Reading a Nanobody Interface on FAM136A, One Mutation at a Time

The target is FAM136A from Pectinidae, the scallop family, and the sequence used here may be only one domain of the protein. The surface that the binder covers is mostly helical, with a few loop residues at its edges. It is a mixed patch: methionine, leucine, valine and alanine give it greasy ground, while arginines and acidic residues place charges close by. A binder therefore has to offer nonpolar side chains in some places and polar or charged groups in others. The binder is a nanobody, a single antibody domain that reaches its target mainly through three loops, CDR1, CDR2 and CDR3.

Every structure and every verdict on binding below comes from computation; nothing has been measured at the bench.

Residues are numbered sequentially along each chain as shown, not by an antibody numbering scheme.

Target sequence: MEAAQARVQNAVTARSEELEKGQIRSVEAEMYKCNLKCVENQSYSVEDKDHCLERCSSRMMQIQKYVQSEMEAYQNRLQRCAMDCQDKARDKMPASPKDGVVDKIRGELEKCMINCADSHVELVGPMFKRMGKSIASNKYS
Starting nanobody sequence: QVQLVESGGGLVQAGGSLRLSCAASGFIDDILLMAWYRQAPGKEREWVAAIAVAFGGTKYADSVKGRFTISRDNAKNTVYLQMNSLKPEDTAVYYCYVLGESQYWGQGTQVTVSA

Predicted starting complex, target first:
């Protein structure tokens, strides 16, 4: 089971790093340049400065919210798959299992959960490619 | 001999809250799920909540949904049951369950909810 969890995490980590470097970091750099101009302007009131900073961060906030939403949707799909596996195991488990029954049900549960992981690893590439296109076009849906 | 040890039970008034904890006395290999069950006097033991160790899925019995929250501490392999808005009907012995390389049950902790 630990190896299947690692395959999911490694796929997400690798594609997340690609997305950050390819699409997100340049937006972050522009936000900091924008912020610097806001705070350097000594003619701004405190209220004007705060509004200036808020405008600078708008796109980054939208991107962070979008990426979080997509990752939550992915995780929810994986969790539903795993919970279906657990439901099957609970339905099969007798109150007083005979010799070997627990081992059999455990093996089926583990195999089912490994299959959930591997089928969802295949979705990571397409999901991050879609996110990269959405961020590049500044369209989130 | 690995044992599951529950704690956090006790007497509480209706509407109150309790937090149950369950920890293993030693190493349990290949943990796949952790759960809570309960048994009221004269009734069969019933499932209350479960949490998958992989991918973090949770599920609840209808009678506790929205009031109870199962969670785990990955670093300590400890499972918790936060019980809010307790009712007299929640009075039972609560058992921790772990499915790892084999099946493990705790000895139980009494929860009593007074009217």
């Amino acid at each position: 089971m630990e190896a299947a969890q690692a395959r999911v995490q490694n796929a997400v980590t690798a594609r997340s790093e690609e997305l950050e470097k390819g699409q997100i970091r340049s937006v972050e750099a522009e936000m900091y340049k924008c912020n610097l101009k806001c705070v350097e302007n000594q003619s701004y009131s405190v209220e004007d400065k705060d509004h200036c900073l808020e405008r600078c961060s708008s796109r980054m906030m939208q991107i962070q919210k979008y990426v979080q939403s997509e990752m939550e949707a992915y995780q929810n799909r994986l969790q539903r798959c795993a919970m279906d596996c657990q439901d099957k195991a609970r339905d099969k488990m007798p109150a007083s299992p005979k010799d070997g029954v627990v081992d059999k049900i455990r093996g089926e549960l583990e195999k089912c959960m490994i299959n959930c992981a591997d089928s969802h690893v295949e979705l990571v590439g397409p999901m991050f490619k879609r996110m990269g296109k959405s961020i590049a076009s500044n369209k989130y849906s | 001999q690995v044992q599951l040890v529950e704690s956090g039970g006790g007497l509480v008034q209706a509407g109150g809250s309790l937090r149950l904890s369950c920890a293993a006395s030693g190493f349990i290999d290949d943990i796949l799920l952790m759960a809570w069950y309960r048994q009221a006097p004269g009734k069969e033991r019933e499932w209350v909540a479960a949490i998958a160790v992989a991918f973090g899925g949770t599920k609840y019995a209808d009678s506790v949904k929205g009031r109870f929250t199962i969670s785990r501490d990955n670093a300590k392999n400890t499972v918790y049951l936060q019980m809010n808005s307790l009712k007299p009907e929640d009075t039972a012995v609560y058992y921790c369950y772990v499915l790892g390389e084999s099946q493990y049950w705790g000895q139980g902790t009494q929860v009593t909810v007074s009217a």

In the starting model, CDR2 supplies F55, which packs against target residues M1, Q5, L78 and A117 and makes a backbone hydrogen bond to Q79. Its neighbor A54 rests on Q5, and K59 forms a salt bridge with D87. In CDR1, L32 packs on M1, R106, L109 and E110, while D30 pairs with R106 through both a salt bridge and a backbone hydrogen bond. In CDR3, G100 makes a backbone hydrogen bond to R106 and Q103 packs on V102. W47, from the framework, lies against R90.

The first design combines A52I in CDR2 with E101I in CDR3. In silico, this pair should lower affinity for the target by a wide margin. In the starting binder, A52 lightly touches target Q86, and E101 lightly touches D103 and R106. With both isoleucines in place, the model finds no dependable placement on the target. Isoleucine is bulkier than alanine, so crowding at 52 is possible, but such light contacts cannot settle the cause or separate the two mutations. The starting sequence remains the best design so far.

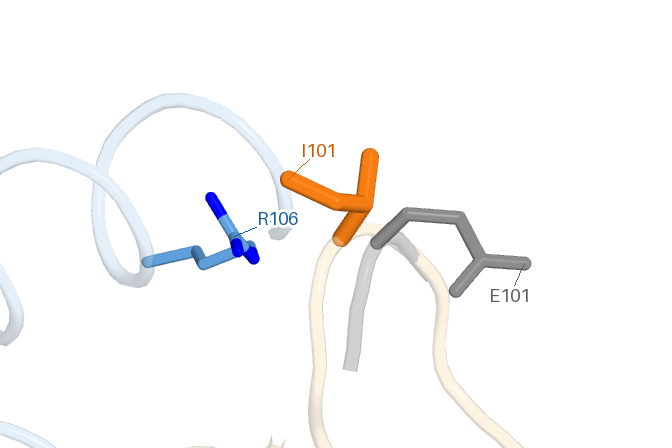
Close-up of E101I laid onto the earlier design's pose, with the old side chain in gray, the new one in orange and target residue R106 in blue. The close-ups each come from a single predicted structure, whose polar contacts are dashed; only those that persist from model to model count as bonds in the text.

The next design changes one CDR1 residue, L33V. Carrying L33V, the binder is probably a stronger binder than the best design so far. L33 only grazes target Q86 and L109, whereas V33 packs properly on Q86. Valine is smaller than leucine but still nonpolar, and the likely benefit is a better fit at this spot. L33V is carried forward.

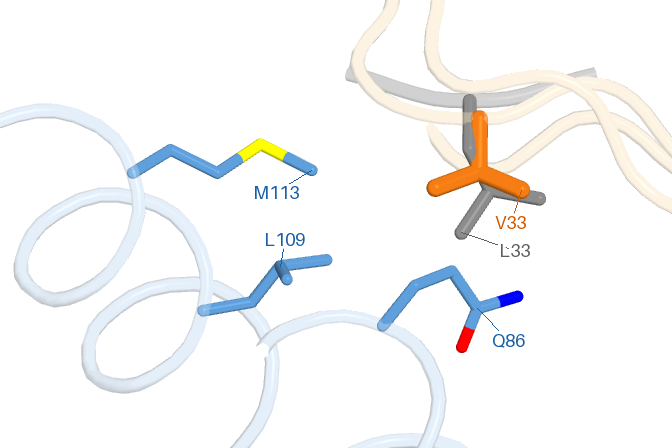
Close-up of L33V with target residues Q86, L109 and M113.

Consider E101R with S102D, neighboring mutations in CDR3. Relative to the best design so far, the predicted affinity of this binder for the target is raised. The contacts do not explain why. R101 brings a positive charge near target R106, which is also positive, and the salt bridge from D30 to R106 disappears. D102 gains only a light touch on V102, where S102 had no steady contact. On paper these changes look unhelpful, so the reason stays open, as does each mutation's share. Both are kept.

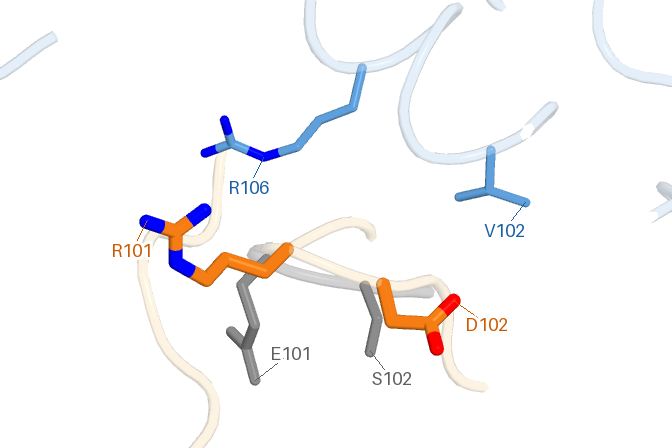
Close-up of E101R and S102D with target residues V102 and R106.

Now G57L, a single mutation in CDR2. The G57L variant's affinity probably sinks far below that of the best design so far. G57 lies lightly against target Q79 and M83, and once leucine replaces it the modelled complex loses its definite arrangement. Glycine has no side chain beyond a hydrogen, so the added bulk may not fit. G57 is retained.

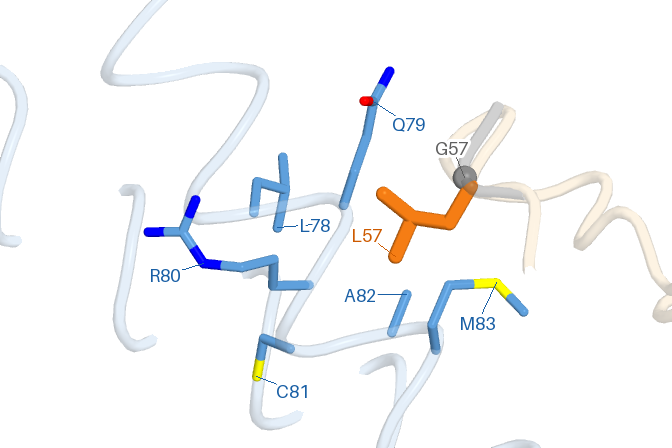
Close-up of G57L laid onto the earlier design's pose, with target residues L78, Q79, R80, C81, A82 and M83.

Two CDR3 mutations come together next, G100W and D102V. Here's the takeaway for the pair: predicted binding deteriorates badly. G100 makes a backbone hydrogen bond to target R106, and D102 lightly touches V102; neither contact can be relied on in the new model. Tryptophan is the largest side chain and glycine the smallest, so crowding at 100 is a reasonable suspicion, though D102V may share the blame. Neither mutation is kept.

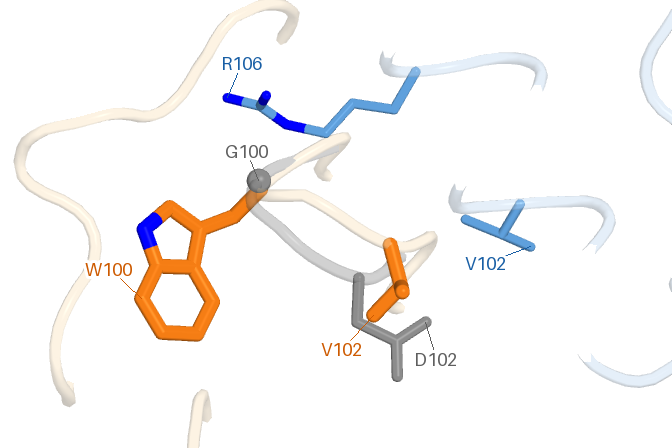
Close-up of G100W and D102V laid onto the earlier design's pose, with target residues V102 and R106.

The following design joins G57S in CDR2 to R101W in CDR3. In silico, the combination should lower affinity for the target sharply. G57 has its light contacts with target Q79 and M83, while R101 sits near the like charge of R106. Tryptophan would remove that repulsion, yet the binder no longer docks in a trustworthy way. The contacts leave this unexplained, and the pair cannot be untangled. The best design so far still has G57 and R101.

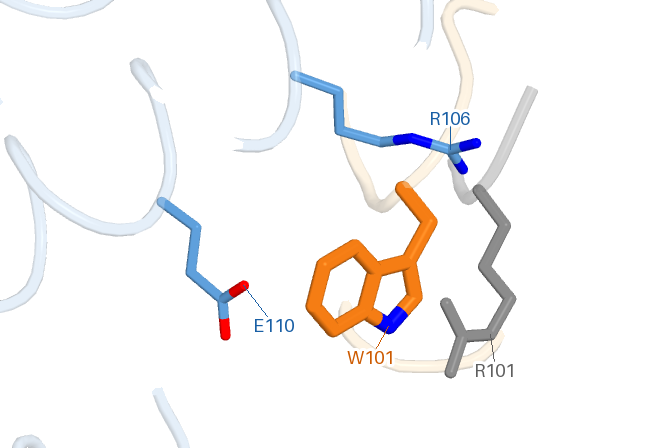
Close-up of R101W with target residues R106 and E110.

Next come A52K and A54G, both in CDR2. Carrying them, the binder is probably a much weaker binder than the best design so far. A52 now lightly touches target M83 and M113, and A54 packs on Q5; with the mutations, no reliable set of contacts remains. Lysine is long and charged, a doubtful match for two methionines, while glycine gives up alanine's small packing surface. Either could contribute. Both alanines stay.

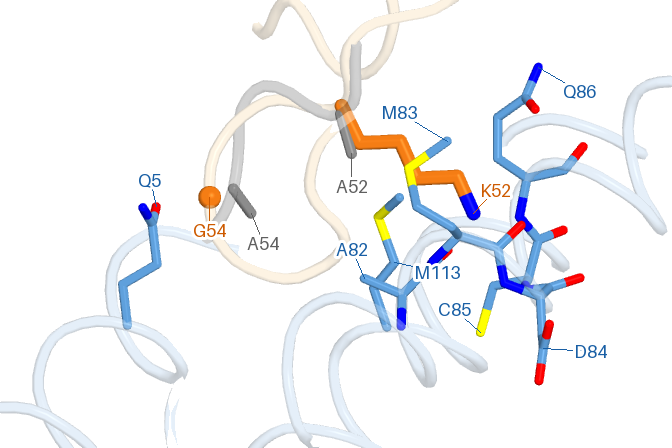
Close-up of A52K and A54G laid onto the earlier design's pose, with target residues Q5, A82, M83, D84, C85, Q86 and M113.

Consider F55E, alone in CDR2. Relative to the best design so far, the predicted affinity of this binder for the target is greatly lowered. F55 packs on target M1, Q5, L78 and A117, and its backbone hydrogen-bonds to Q75 and Q79. Glutamate puts a negative charge where a greasy ring had been, and the modelled interface falls apart. The probable reason is that M1, L78 and A117 reward a nonpolar side chain. F55 is restored.

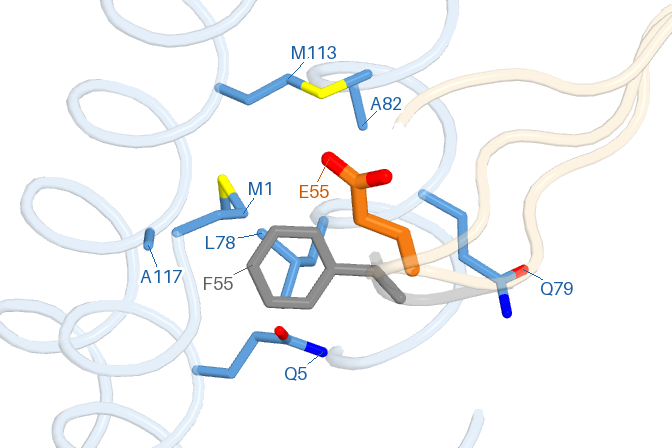
Close-up of F55E laid onto the earlier design's pose, with target residues M1, Q5, L78, Q79, A82, M113 and A117.

The next CDR2 pair is A52G and G57M. This variant's affinity probably sinks well below that of the best design so far. A52 lightly touches target M83 and M113, and G57 touches Q79 and M83. One mutation removes a small side chain and the other adds a long one, after which the model cannot place the binder with any assurance. A poor fit in size is plausible at either position, but the pair does not say which matters more. Both mutations are dropped.

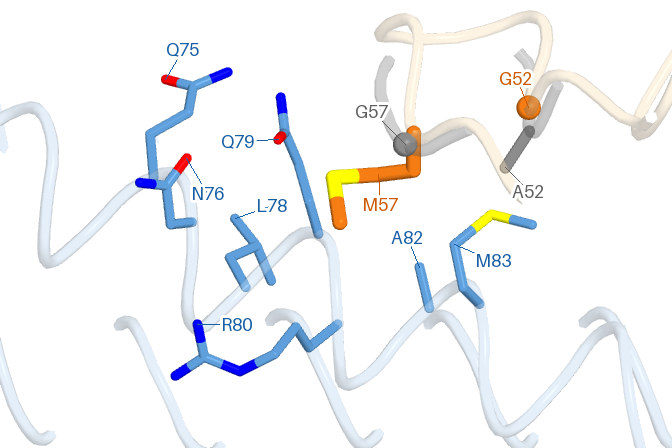
Close-up of A52G and G57M laid onto the earlier design's pose, with target residues Q75, N76, L78, Q79, R80, A82 and M83.

A50L and G57R are also paired in CDR2. Here's the takeaway: binding is predicted to deteriorate severely. A50 lightly touches target M83 and Q86, and G57 again borders Q79 and M83. Both replacements are much larger than the originals, so crowding is the simplest inference, and the binding arrangement becomes uncertain. The best design so far is unchanged.

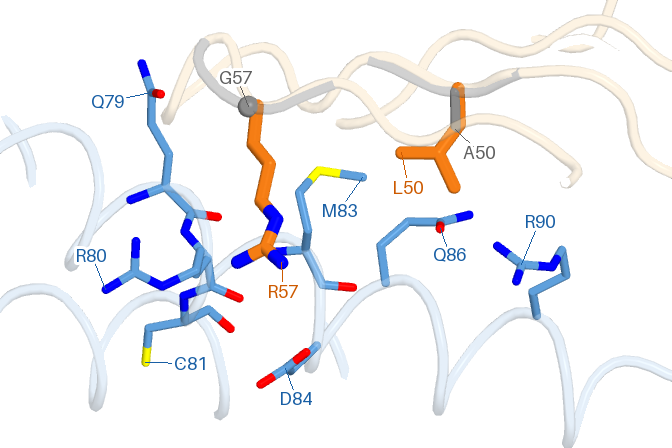
Close-up of A50L and G57R laid onto the earlier design's pose, with target residues Q79, R80, C81, M83, D84, Q86 and R90.

G57E then tests position 57 by itself. In silico, G57E should lower affinity for the target by a large amount. The light contacts of G57 with target Q79 and M83 give way to a model with no settled interface. Glutamate is again far bigger than glycine, which fits the idea that this position has little room. Glycine stays.

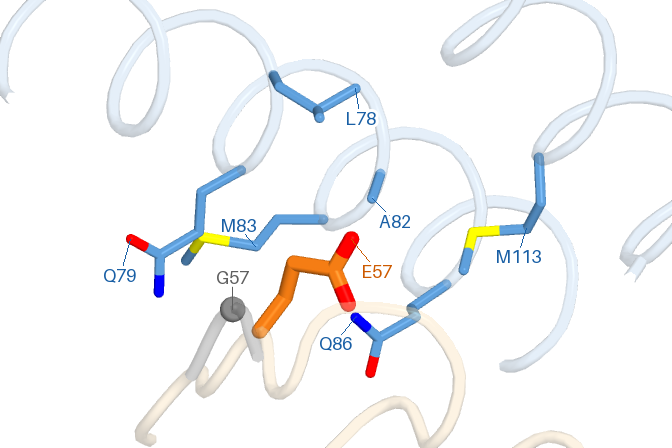
Close-up of G57E with target residues L78, Q79, A82, M83, Q86 and M113.

Two adjacent CDR2 mutations follow, A54P and F55W. Carrying them, the binder is probably a stronger binder than the best design so far. P54 exchanges A54's packing on target Q5 for packing on M1 and M113. W55 keeps F55's contacts with M1, Q5, L78 and A117 and adds A82; its backbone bond to Q79 remains, while the one to Q75 is lost. The unchanged A52 also packs on A82 now. More nonpolar contact probably helps, but the two mutations cannot be credited separately. Both are carried forward.

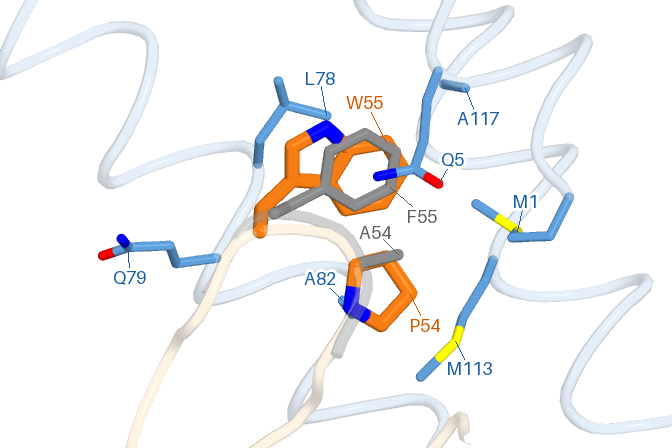
Close-up of A54P and F55W with target residues M1, Q5, L78, Q79, A82, M113 and A117.

Consider W55S, a lone mutation at the same CDR2 position. Relative to the best design so far, the affinity of this binder for the target is predicted to be much lower. W55 packs on target M1, Q5, L78, A82 and A117; serine is small and polar and cannot cover that ground. Losing this broad nonpolar contact probably explains why the modelled complex does not hold together. W55 is kept.

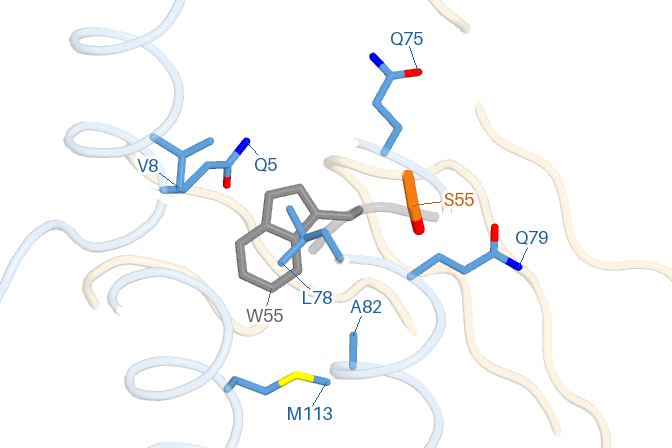
Close-up of W55S with target residues Q5, V8, Q75, L78, Q79, A82 and M113.

In CDR3, Q103K is tried alone. The Q103K variant's affinity probably sinks far below that of the best design so far. Q103 packs on target V102, and with lysine that contact is no longer dependably modelled. Lysine's positive charge gains nothing from a nonpolar valine, which may be part of the reason, though one contact hardly accounts for so large a drop. Q103 remains.

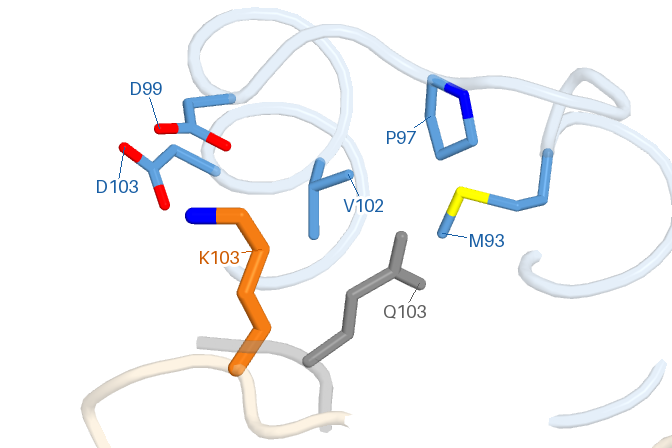
Close-up of Q103K with target residues M93, P97, D99, V102 and D103.

Another CDR3 pair is L99Y and G100S. Here's the takeaway: predicted binding deteriorates markedly. L99 packs on target R106, and G100 makes its backbone hydrogen bond to the same residue. With tyrosine and serine, the model offers no convincing pose. Both new side chains are larger and more polar than the old ones, which may disturb this stretch, but the contributions cannot be separated. L99 and G100 are kept.

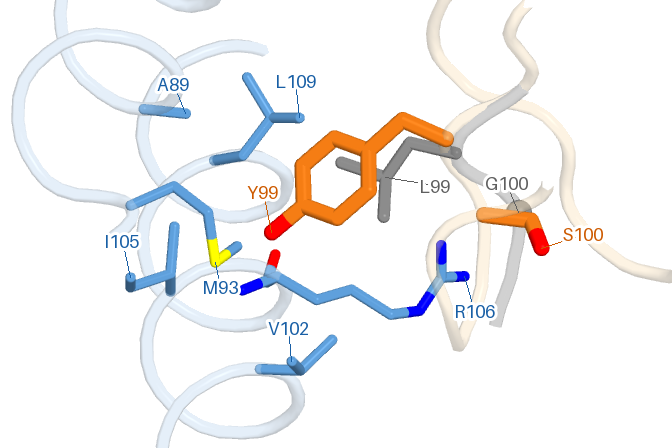
Close-up of L99Y and G100S with target residues A89, M93, V102, I105, R106 and L109.

The overall best design therefore carries L33V, A54P, F55W, E101R and S102D, and it is predicted to bind far better than the starting nanobody.

Final nanobody sequence: QVQLVESGGGLVQAGGSLRLSCAASGFIDDILVMAWYRQAPGKEREWVAAIAVPWGGTKYADSVKGRFTISRDNAKNTVYLQMNSLKPEDTAVYYCYVLGRDQYWGQGTQVTVSA

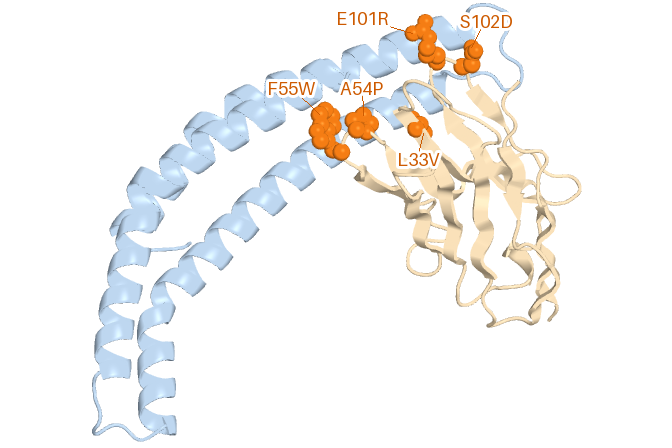
The whole final complex, with the target in pale blue, the binder in pale orange and the side chains that differ from the start as orange spheres.

What does this target want from a binder? The predictions favor a large aromatic side chain at binder position 55, set among target M1, L78, A82 and A117. Glutamate and serine each fail there alone, while tryptophan succeeds in company with P54. Proline at 54 suits the model, packing on M1 and M113, but its own contribution is unproven. Valine at 33 is the clearest small gain in fit, since it was tested alone against Q86.

Position 57 is best left as glycine. Leucine and glutamate each fail there alone, and serine, methionine and arginine fail alongside other mutations. Alanine is the safer choice at 50 and 52, although their replacements were only tested in pairs. In CDR3, the predictions favor keeping Q103 beside V102, and keeping L99 and G100 near R106, with less certainty for the last two because they were never changed alone. R101 and D102 improve the design together for reasons the contacts do not show, so they should not be read as a rule about charge.

Other contacts run through the final model without having been tested: L32 on M1, R106, L109, E110 and M113; W47 on R90; the backbone bond from D30 to R106; and the salt bridge from K59 to D87. Keeping them is prudent. Above all, the predictions advise against placing charged or small polar side chains at 55, adding bulk at 57, or putting lysine at 103.